User: How can a small protein grip a site where nonpolar side chains lie among glutamines, arginines and an aspartate? The target is an Arabidopsis RNase H type-1 domain-containing protein.

Target sequence: MGWCITVVHNTKWKAPPDTHIKCNYDAGFNVQNLDSTARWIIRNHDGIAQHWGSLQLDNTSTPLEAETKALLAALQQTWIRGYRRVIMEGDCETLTNLVSGSSSHNHLANLLDDIRIWAKKFSNVQFSFVRRGGNKVAHELAKLGCNSTCFYSDSCTLPIWLHQHYCNDFG

Starting minibinder: QYEIEPDIIKIQNLYYAMAVLFKKDDNGYIYRHHVLVTSFKNKKEAEKALKIMIKIFKEFIKKQ

Here is the predicted structure of the unmutated complex.
Amino acid sequence: MGWCITVVHNTKWKAPPDTHIKCNYDAGFNVQNLDSTARWIIRNHDGIAQHWGSLQLDNTSTPLEAETKALLAALQQTWIRGYRRVIMEGDCETLTNLVSGSSSHNHLANLLDDIRIWAKKFSNVQFSFVRRGGNKVAHELAKLGCNSTCFYSDSCTLPIWLHQHYCNDFG
Amino acid sequence: QYEIEPDIIKIQNLYYAMAVLFKKDDNGYIYRHHVLVTSFKNKKEAEKALKIMIKIFKEFIKKQ
């Protein structure tokens, strides 16, 4: 096992150490039509965004399933950009416990196995829980996905309306 | 010393061609020197793009 698990309960976002990149992720889930999206932002030890993005999730029936798929997608997106020492951070404590192996879930087992297989490819992966107040940037990005029809846009520039949440994370 | 890590990875309905150029410095530290990533709906297009990415990095290494 080439990764360690940290459960950290914070209300405020914290920058990663200079040996790591932190990826905050969230899922958008529309209960009326079941549309789901994954959103993520990768920031370095200075809190500077390196990459952010979104994508549609399909075949999602619950918020927990959407969050689990968002974690897998964000982990894969982090990998393809060459990052090998990462902290994956979200605001769903249930998912953090499932990934750590401190609980189990029969209906999500294949997704959790995929997450663990991908995590083993990295030099170091930490899974972290933060309360919603410390995940606001990822959460606001997830709202965009519920209203989007498709694709992917890889941009380092945050939308202006998101700057307030991004700047608040600096402190 | 340089190493090219190429792959094609399917994320949802897209095939991502990715190539990472890692450099090992004189102290043995390995870091991300450069990254090329693009995506296609068609796997064969991603394979073509990956071959080009590998050639670009091999030419870079040859000139060092």

Reply: It has to cover the greasy surface while leaving polar groups with partners or water. The starting design presents three strands and a loop to a largely helical site. Nothing here is measured in a lab: structures and outcomes alike are computed.

User: Would the binder bind better or worse after Y16L and V20N?

Reply: Far worse, by prediction. Binder Tyr16 hydrogen-bonds to target Gln77 and rests against Ile80, while binder Val20 covers target Gly82. The mutant cannot be placed reliably, so its contacts are unknown, and either change could be responsible.

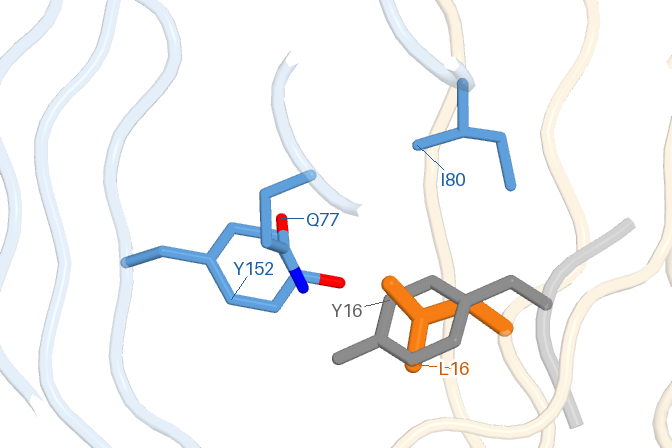
Y16L near target Gln77, Ile80 and Tyr152, with the old side chain gray, the new one orange and target residues blue. In every panel, a dashed line is a polar contact in that particular model; the discussion ignores those that don't recur across predictions.

User: Would one anticipate weaker binding from I9A?

Reply: Yes, much weaker binding is predicted. Binder Ile9, on the first strand, lies against target Ile80 and Trp118. With alanine, no dependable complex emerges, probably because a lone methyl group cannot cover that nonpolar patch.

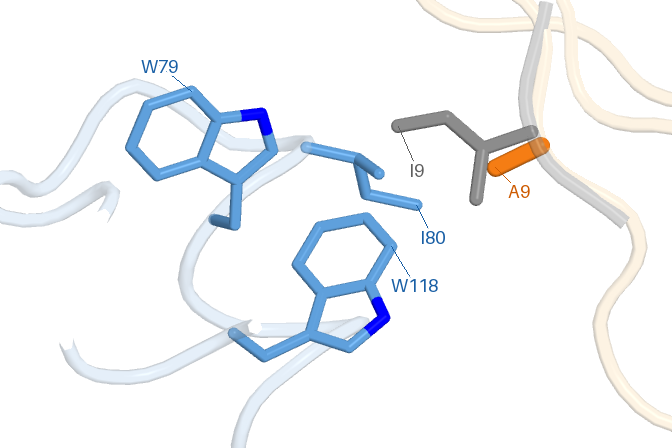
I9A laid onto the earlier pose, beside target Trp79, Ile80 and Trp118.

User: What happens to affinity with Q12R?

Reply: Predicted affinity falls sharply. Gln12, in the binder's loop, nestles against target Leu55 and Leu57, whereas the mutant has no trustworthy placement. Arginine's length or charge may suit this spot poorly.

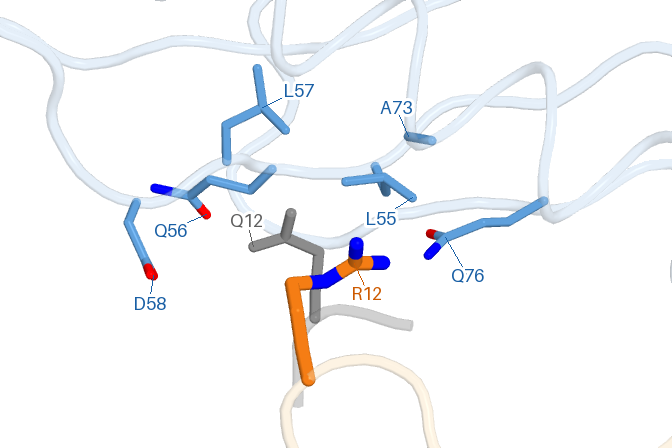
Q12R among target Leu55, Leu57 and Asp58.

User: Is F22E with R32Y a gain or a loss for binding?

Reply: A large predicted loss. Binder Phe22 leans on target Arg84, and binder Arg32 hydrogen-bonds to the backbone of target Arg81 while touching Gly82 and Tyr83. Glutamate could in principle pair with arginine, but the mutant yields no reliable complex, and the two changes cannot be judged separately.

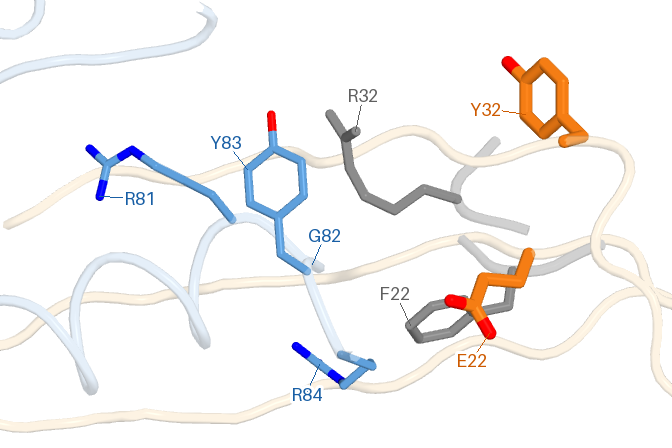
F22E and R32Y laid onto the earlier pose, near target Arg81, Gly82, Tyr83 and Arg84.

User: State whether I9V is favorable or unfavorable for binding.

Reply: Favorable, as modelled, and this mutant replaces the start as the working design. Binder Val9 meets target Ile80 and Trp118 just as isoleucine does, but the binder shifts. Valine may allow better seating while keeping the branched, greasy shape that alanine lacks.

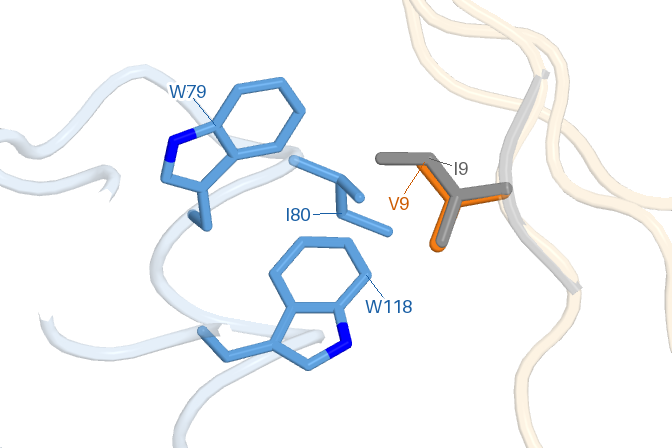
I9V beside target Ile80 and Trp118, with the old binder laid onto the new pose.

User: I only have budget for mutants that improve binding. Does N13H qualify?

Reply: It qualifies; predicted binding goes up. Asn13 in the binder's loop hydrogen-bonds to target Asp58, whereas histidine lies against target Leu55 and Gln56 in a shifted pose. The ring's broader surface plausibly outweighs the lost bond. The working design takes on His13.

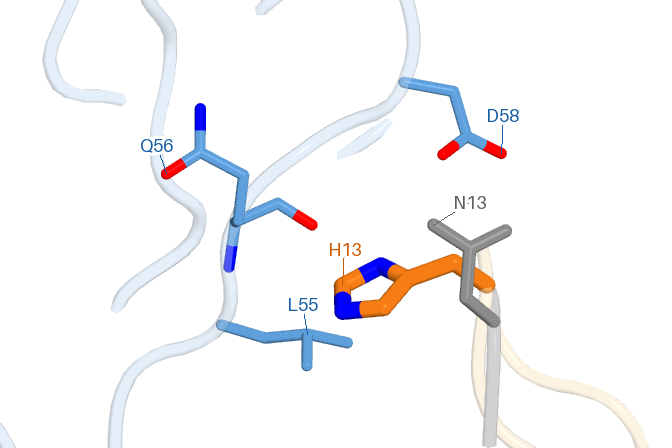
N13H with target Leu55, Gln56 and Asp58.

User: Would binding be better or worse after F22W and A49T?

Reply: Better, in the prediction, and both carry forward. Binder Trp22 keeps phenylalanine's contact with target Arg84, and a larger aromatic face generally suits arginine. Position 49, in the binder's helix, has no lasting target contact before or after. Tryptophan is thus the likelier cause, though no mutant isolates it.

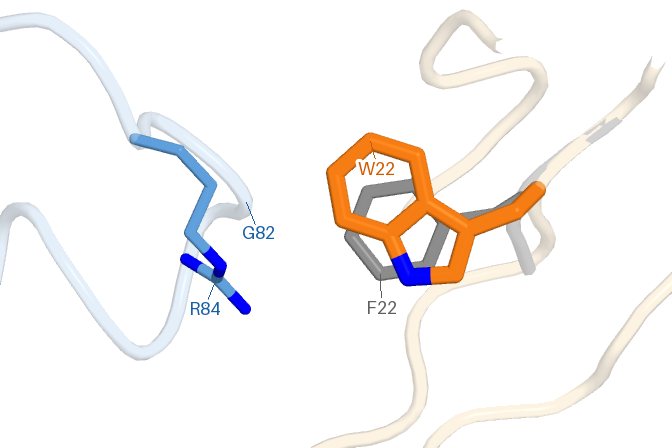
F22W beside target Gly82 and Arg84.

User: Would one expect I11V with Y16W to bind less well than the working design?

Reply: Yes, weaker binding is expected. Binder Ile11 touches target Leu55, Ala73, Gln76 and Gln77; valine keeps only Ala73 and Gln76. Binder Trp16 reaches target Cys150 and Tyr152 but loses tyrosine's hydrogen bond to Gln77.

The pose also moves. Binder Lys10 gains a backbone hydrogen bond to target Gln76, while binder Leu14 leaves target Leu55, binder Val37 leaves target Arg81, and binder Arg32 loses a salt bridge to target Asp154. Either change could drive this trade.

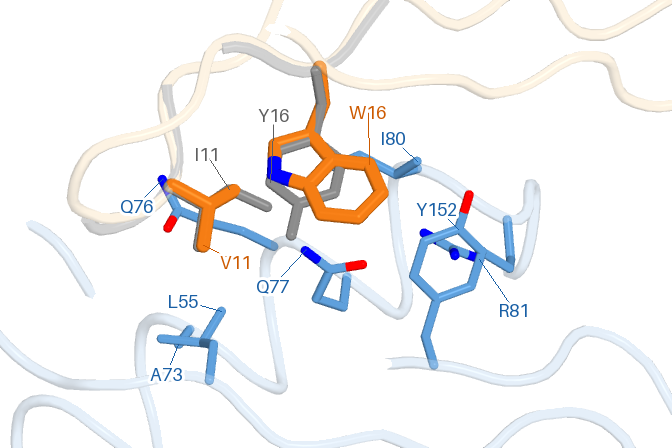
I11V and Y16W among target Leu55, Ala73, Gln76, Gln77, Ile80 and Tyr152.

User: What does M18D do to affinity?

Reply: Computed affinity drops steeply. Binder Met18, on the second strand, sits against target Ile80, and so does aspartate. The likely cost is chemical: a carboxylate pressed against hydrocarbon gives up water and gets little in return.

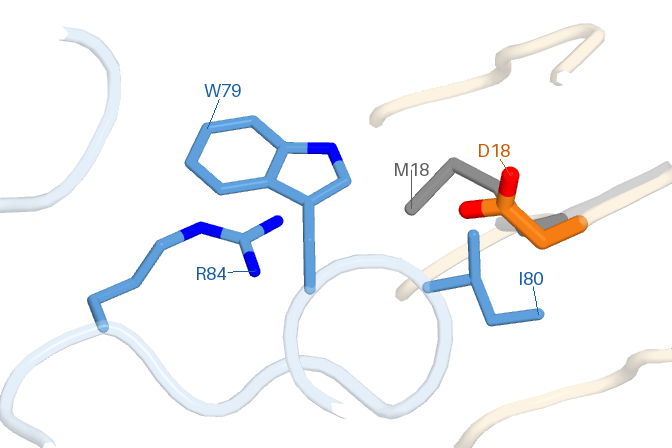
M18D near target Trp79, Ile80 and Arg84.

User: Is L36I a gain or a loss?

Reply: Seemingly neither; the prediction is a wash. Binder Leu36, on the third strand, only grazes target Cys150 and Tyr152, and isoleucine meets target Tyr166 instead. These contacts appear peripheral, and the working design keeps leucine.

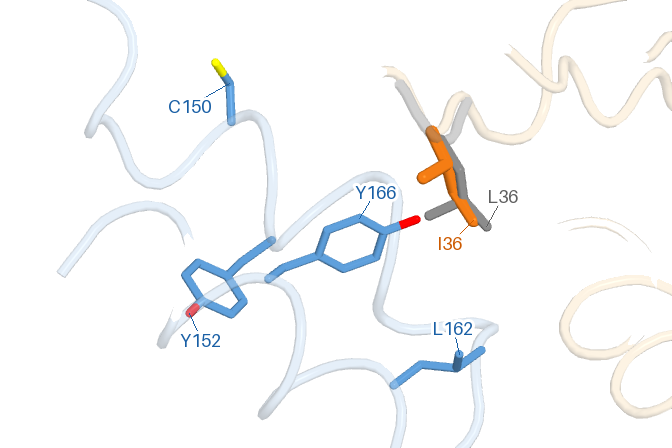
L36I with target Cys150, Tyr152 and Tyr166.

User: State whether K48R is favorable or unfavorable.

Reply: Neither; it looks neutral in the model. Position 48 of the binder's helix makes no consistent target contact with either positively charged residue. Lys48 stays.

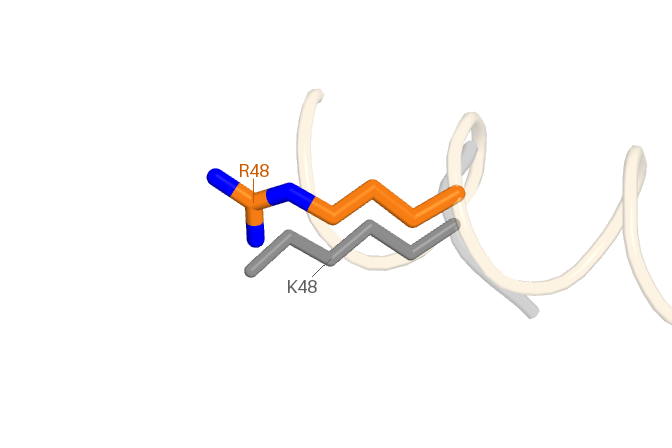
K48R, with no target residue close enough to draw.

User: Does K63L qualify for a budget limited to improvements?

Reply: It doesn't; predicted binding is flat. Binder Lys63, also in the helix, has no sustained contact with the target, and leucine finds none either. The change is dropped.

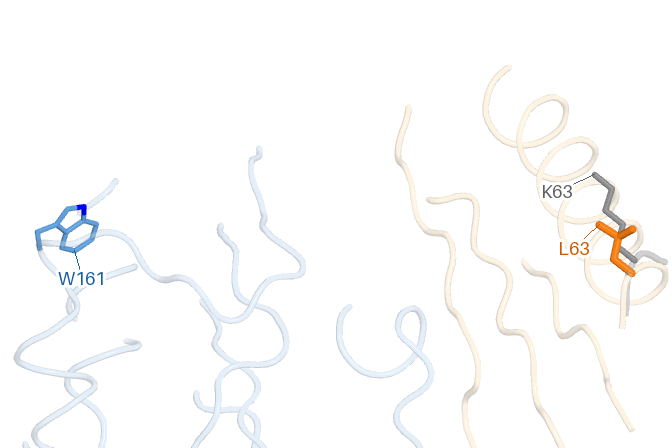
K63L with target Trp161.

User: Would the binder do better or worse with V9F and L36V?

Reply: Far worse, the prediction says. Binder Phe9 adds target Trp79 to valine's Ile80 and Trp118, while binder Val36 loses leucine's faint contacts. The pose shifts, pulling binder Ile11 off target Leu55 and Gln77 and breaking the hydrogen bond from binder Arg32 to target Tyr83. The bulky ring may act as a wedge, although L36V could contribute.

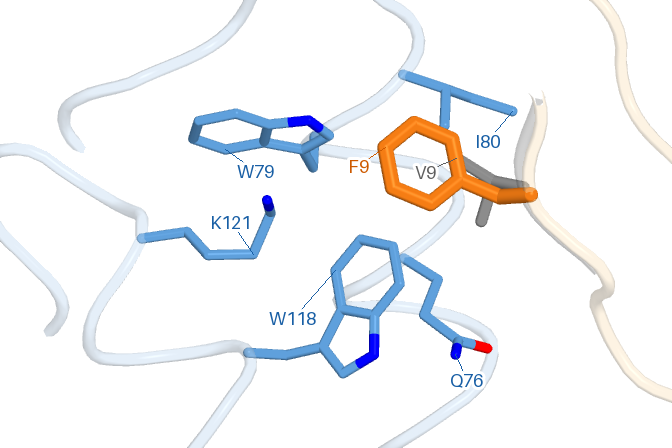
V9F among target Trp79, Ile80 and Trp118.

User: Would one anticipate V37I binding less well than the working design?

Reply: Yes, weaker binding is predicted. On the binder's third strand, Val37 and its replacement both touch target Ile80 and Arg81, so the contacts don't explain the decline. Perhaps there is little room for another carbon.

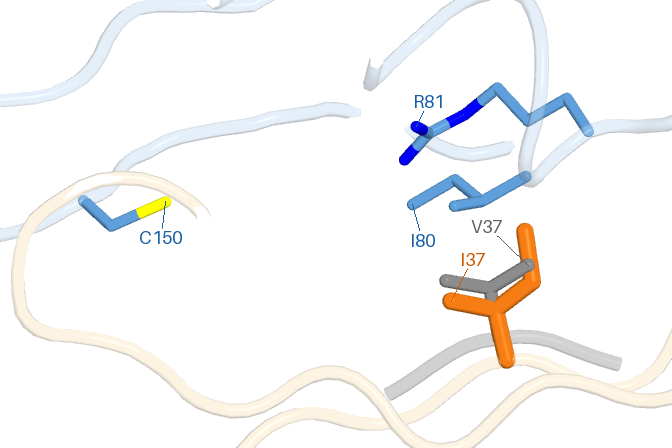
V37I beside target Ile80, Arg81 and Cys150.

User: What happens to affinity when V9I and Q12K are introduced?

Reply: Modelled affinity falls a long way. Binder Val9 contacts target Ile80 and Trp118, and binder Gln12 now hydrogen-bonds to the backbone of target Asp58 besides touching Leu55 and Leu57. The mutant has no credible pose. Ile9 undoes an earlier gain but does allow a complex in the starting design, so suspicion falls mainly on lysine, which echoes Q12R.

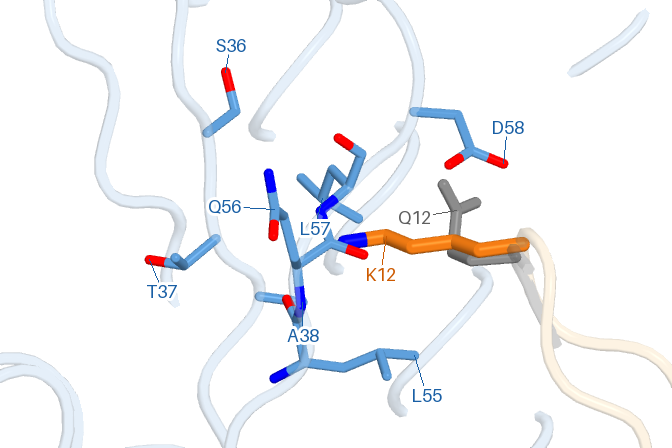
Q12K laid onto the earlier pose, near target Leu55, Leu57 and Asp58.

User: Is Y16F with S39P a gain or a loss?

Reply: A predicted gain, and both join the working design. Binder Phe16 gives up the hydrogen bond to target Gln77, stays against Gln77 and Ile80, and adds Cys150. On the third strand, binder Pro39 trades serine's hydrogen bond to the backbone of target Ser148 for contact with Tyr152.

As the pose adjusts, binder His13 hydrogen-bonds to target Asp58, binder Leu14 meets target Cys150, and the backbone of binder Val37 hydrogen-bonds to target Tyr152. These gains apparently outweigh losing binder Arg32's salt bridge to target Asp154 and binder His34's contact with target Leu158. Neither change can take sole credit.

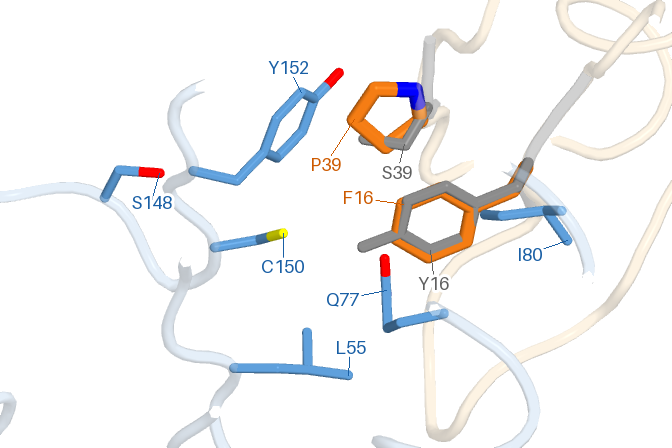
Y16F and S39P with target Gln77, Ile80, Ser148, Cys150 and Tyr152.

User: Which design is best overall?

Reply: The one carrying I9V, N13H, Y16F, F22W, S39P and A49T. It is predicted to bind far better than the start, with a confidently modelled interface.

Final sequence: QYEIEPDIVKIQHLYFAMAVLWKKDDNGYIYRHHVLVTPFKNKKEAEKTLKIMIKIFKEFIKKQ

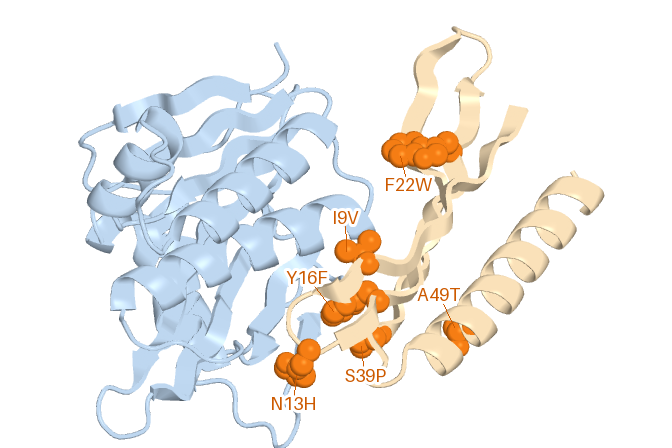
The whole final complex, with the target pale blue, the binder pale orange and side chains that differ from the start as orange spheres.

User: What does this target want from a binder?

Reply: The predictions favor closely sized nonpolar side chains around target Ile80, supplied by binder Val9, Phe16, Met18 and Val37, with Ile11 covering the neighboring surface. In the binder's loop they favor Gln12 and His13, which engage target Leu55 through Asp58. Near target Gly82 and Arg84, the best design offers Val20, aromatic Trp22, a salt bridge from Glu5 and hydrogen bonds from Arg32, while its Pro39 meets target Tyr152.

On the binder, they argue against alanine and probably a bulky ring at position 9, long positive side chains at 12, aspartate at 18 and isoleucine at 37. The single changes at 36, 48 and 63 bring no predicted benefit.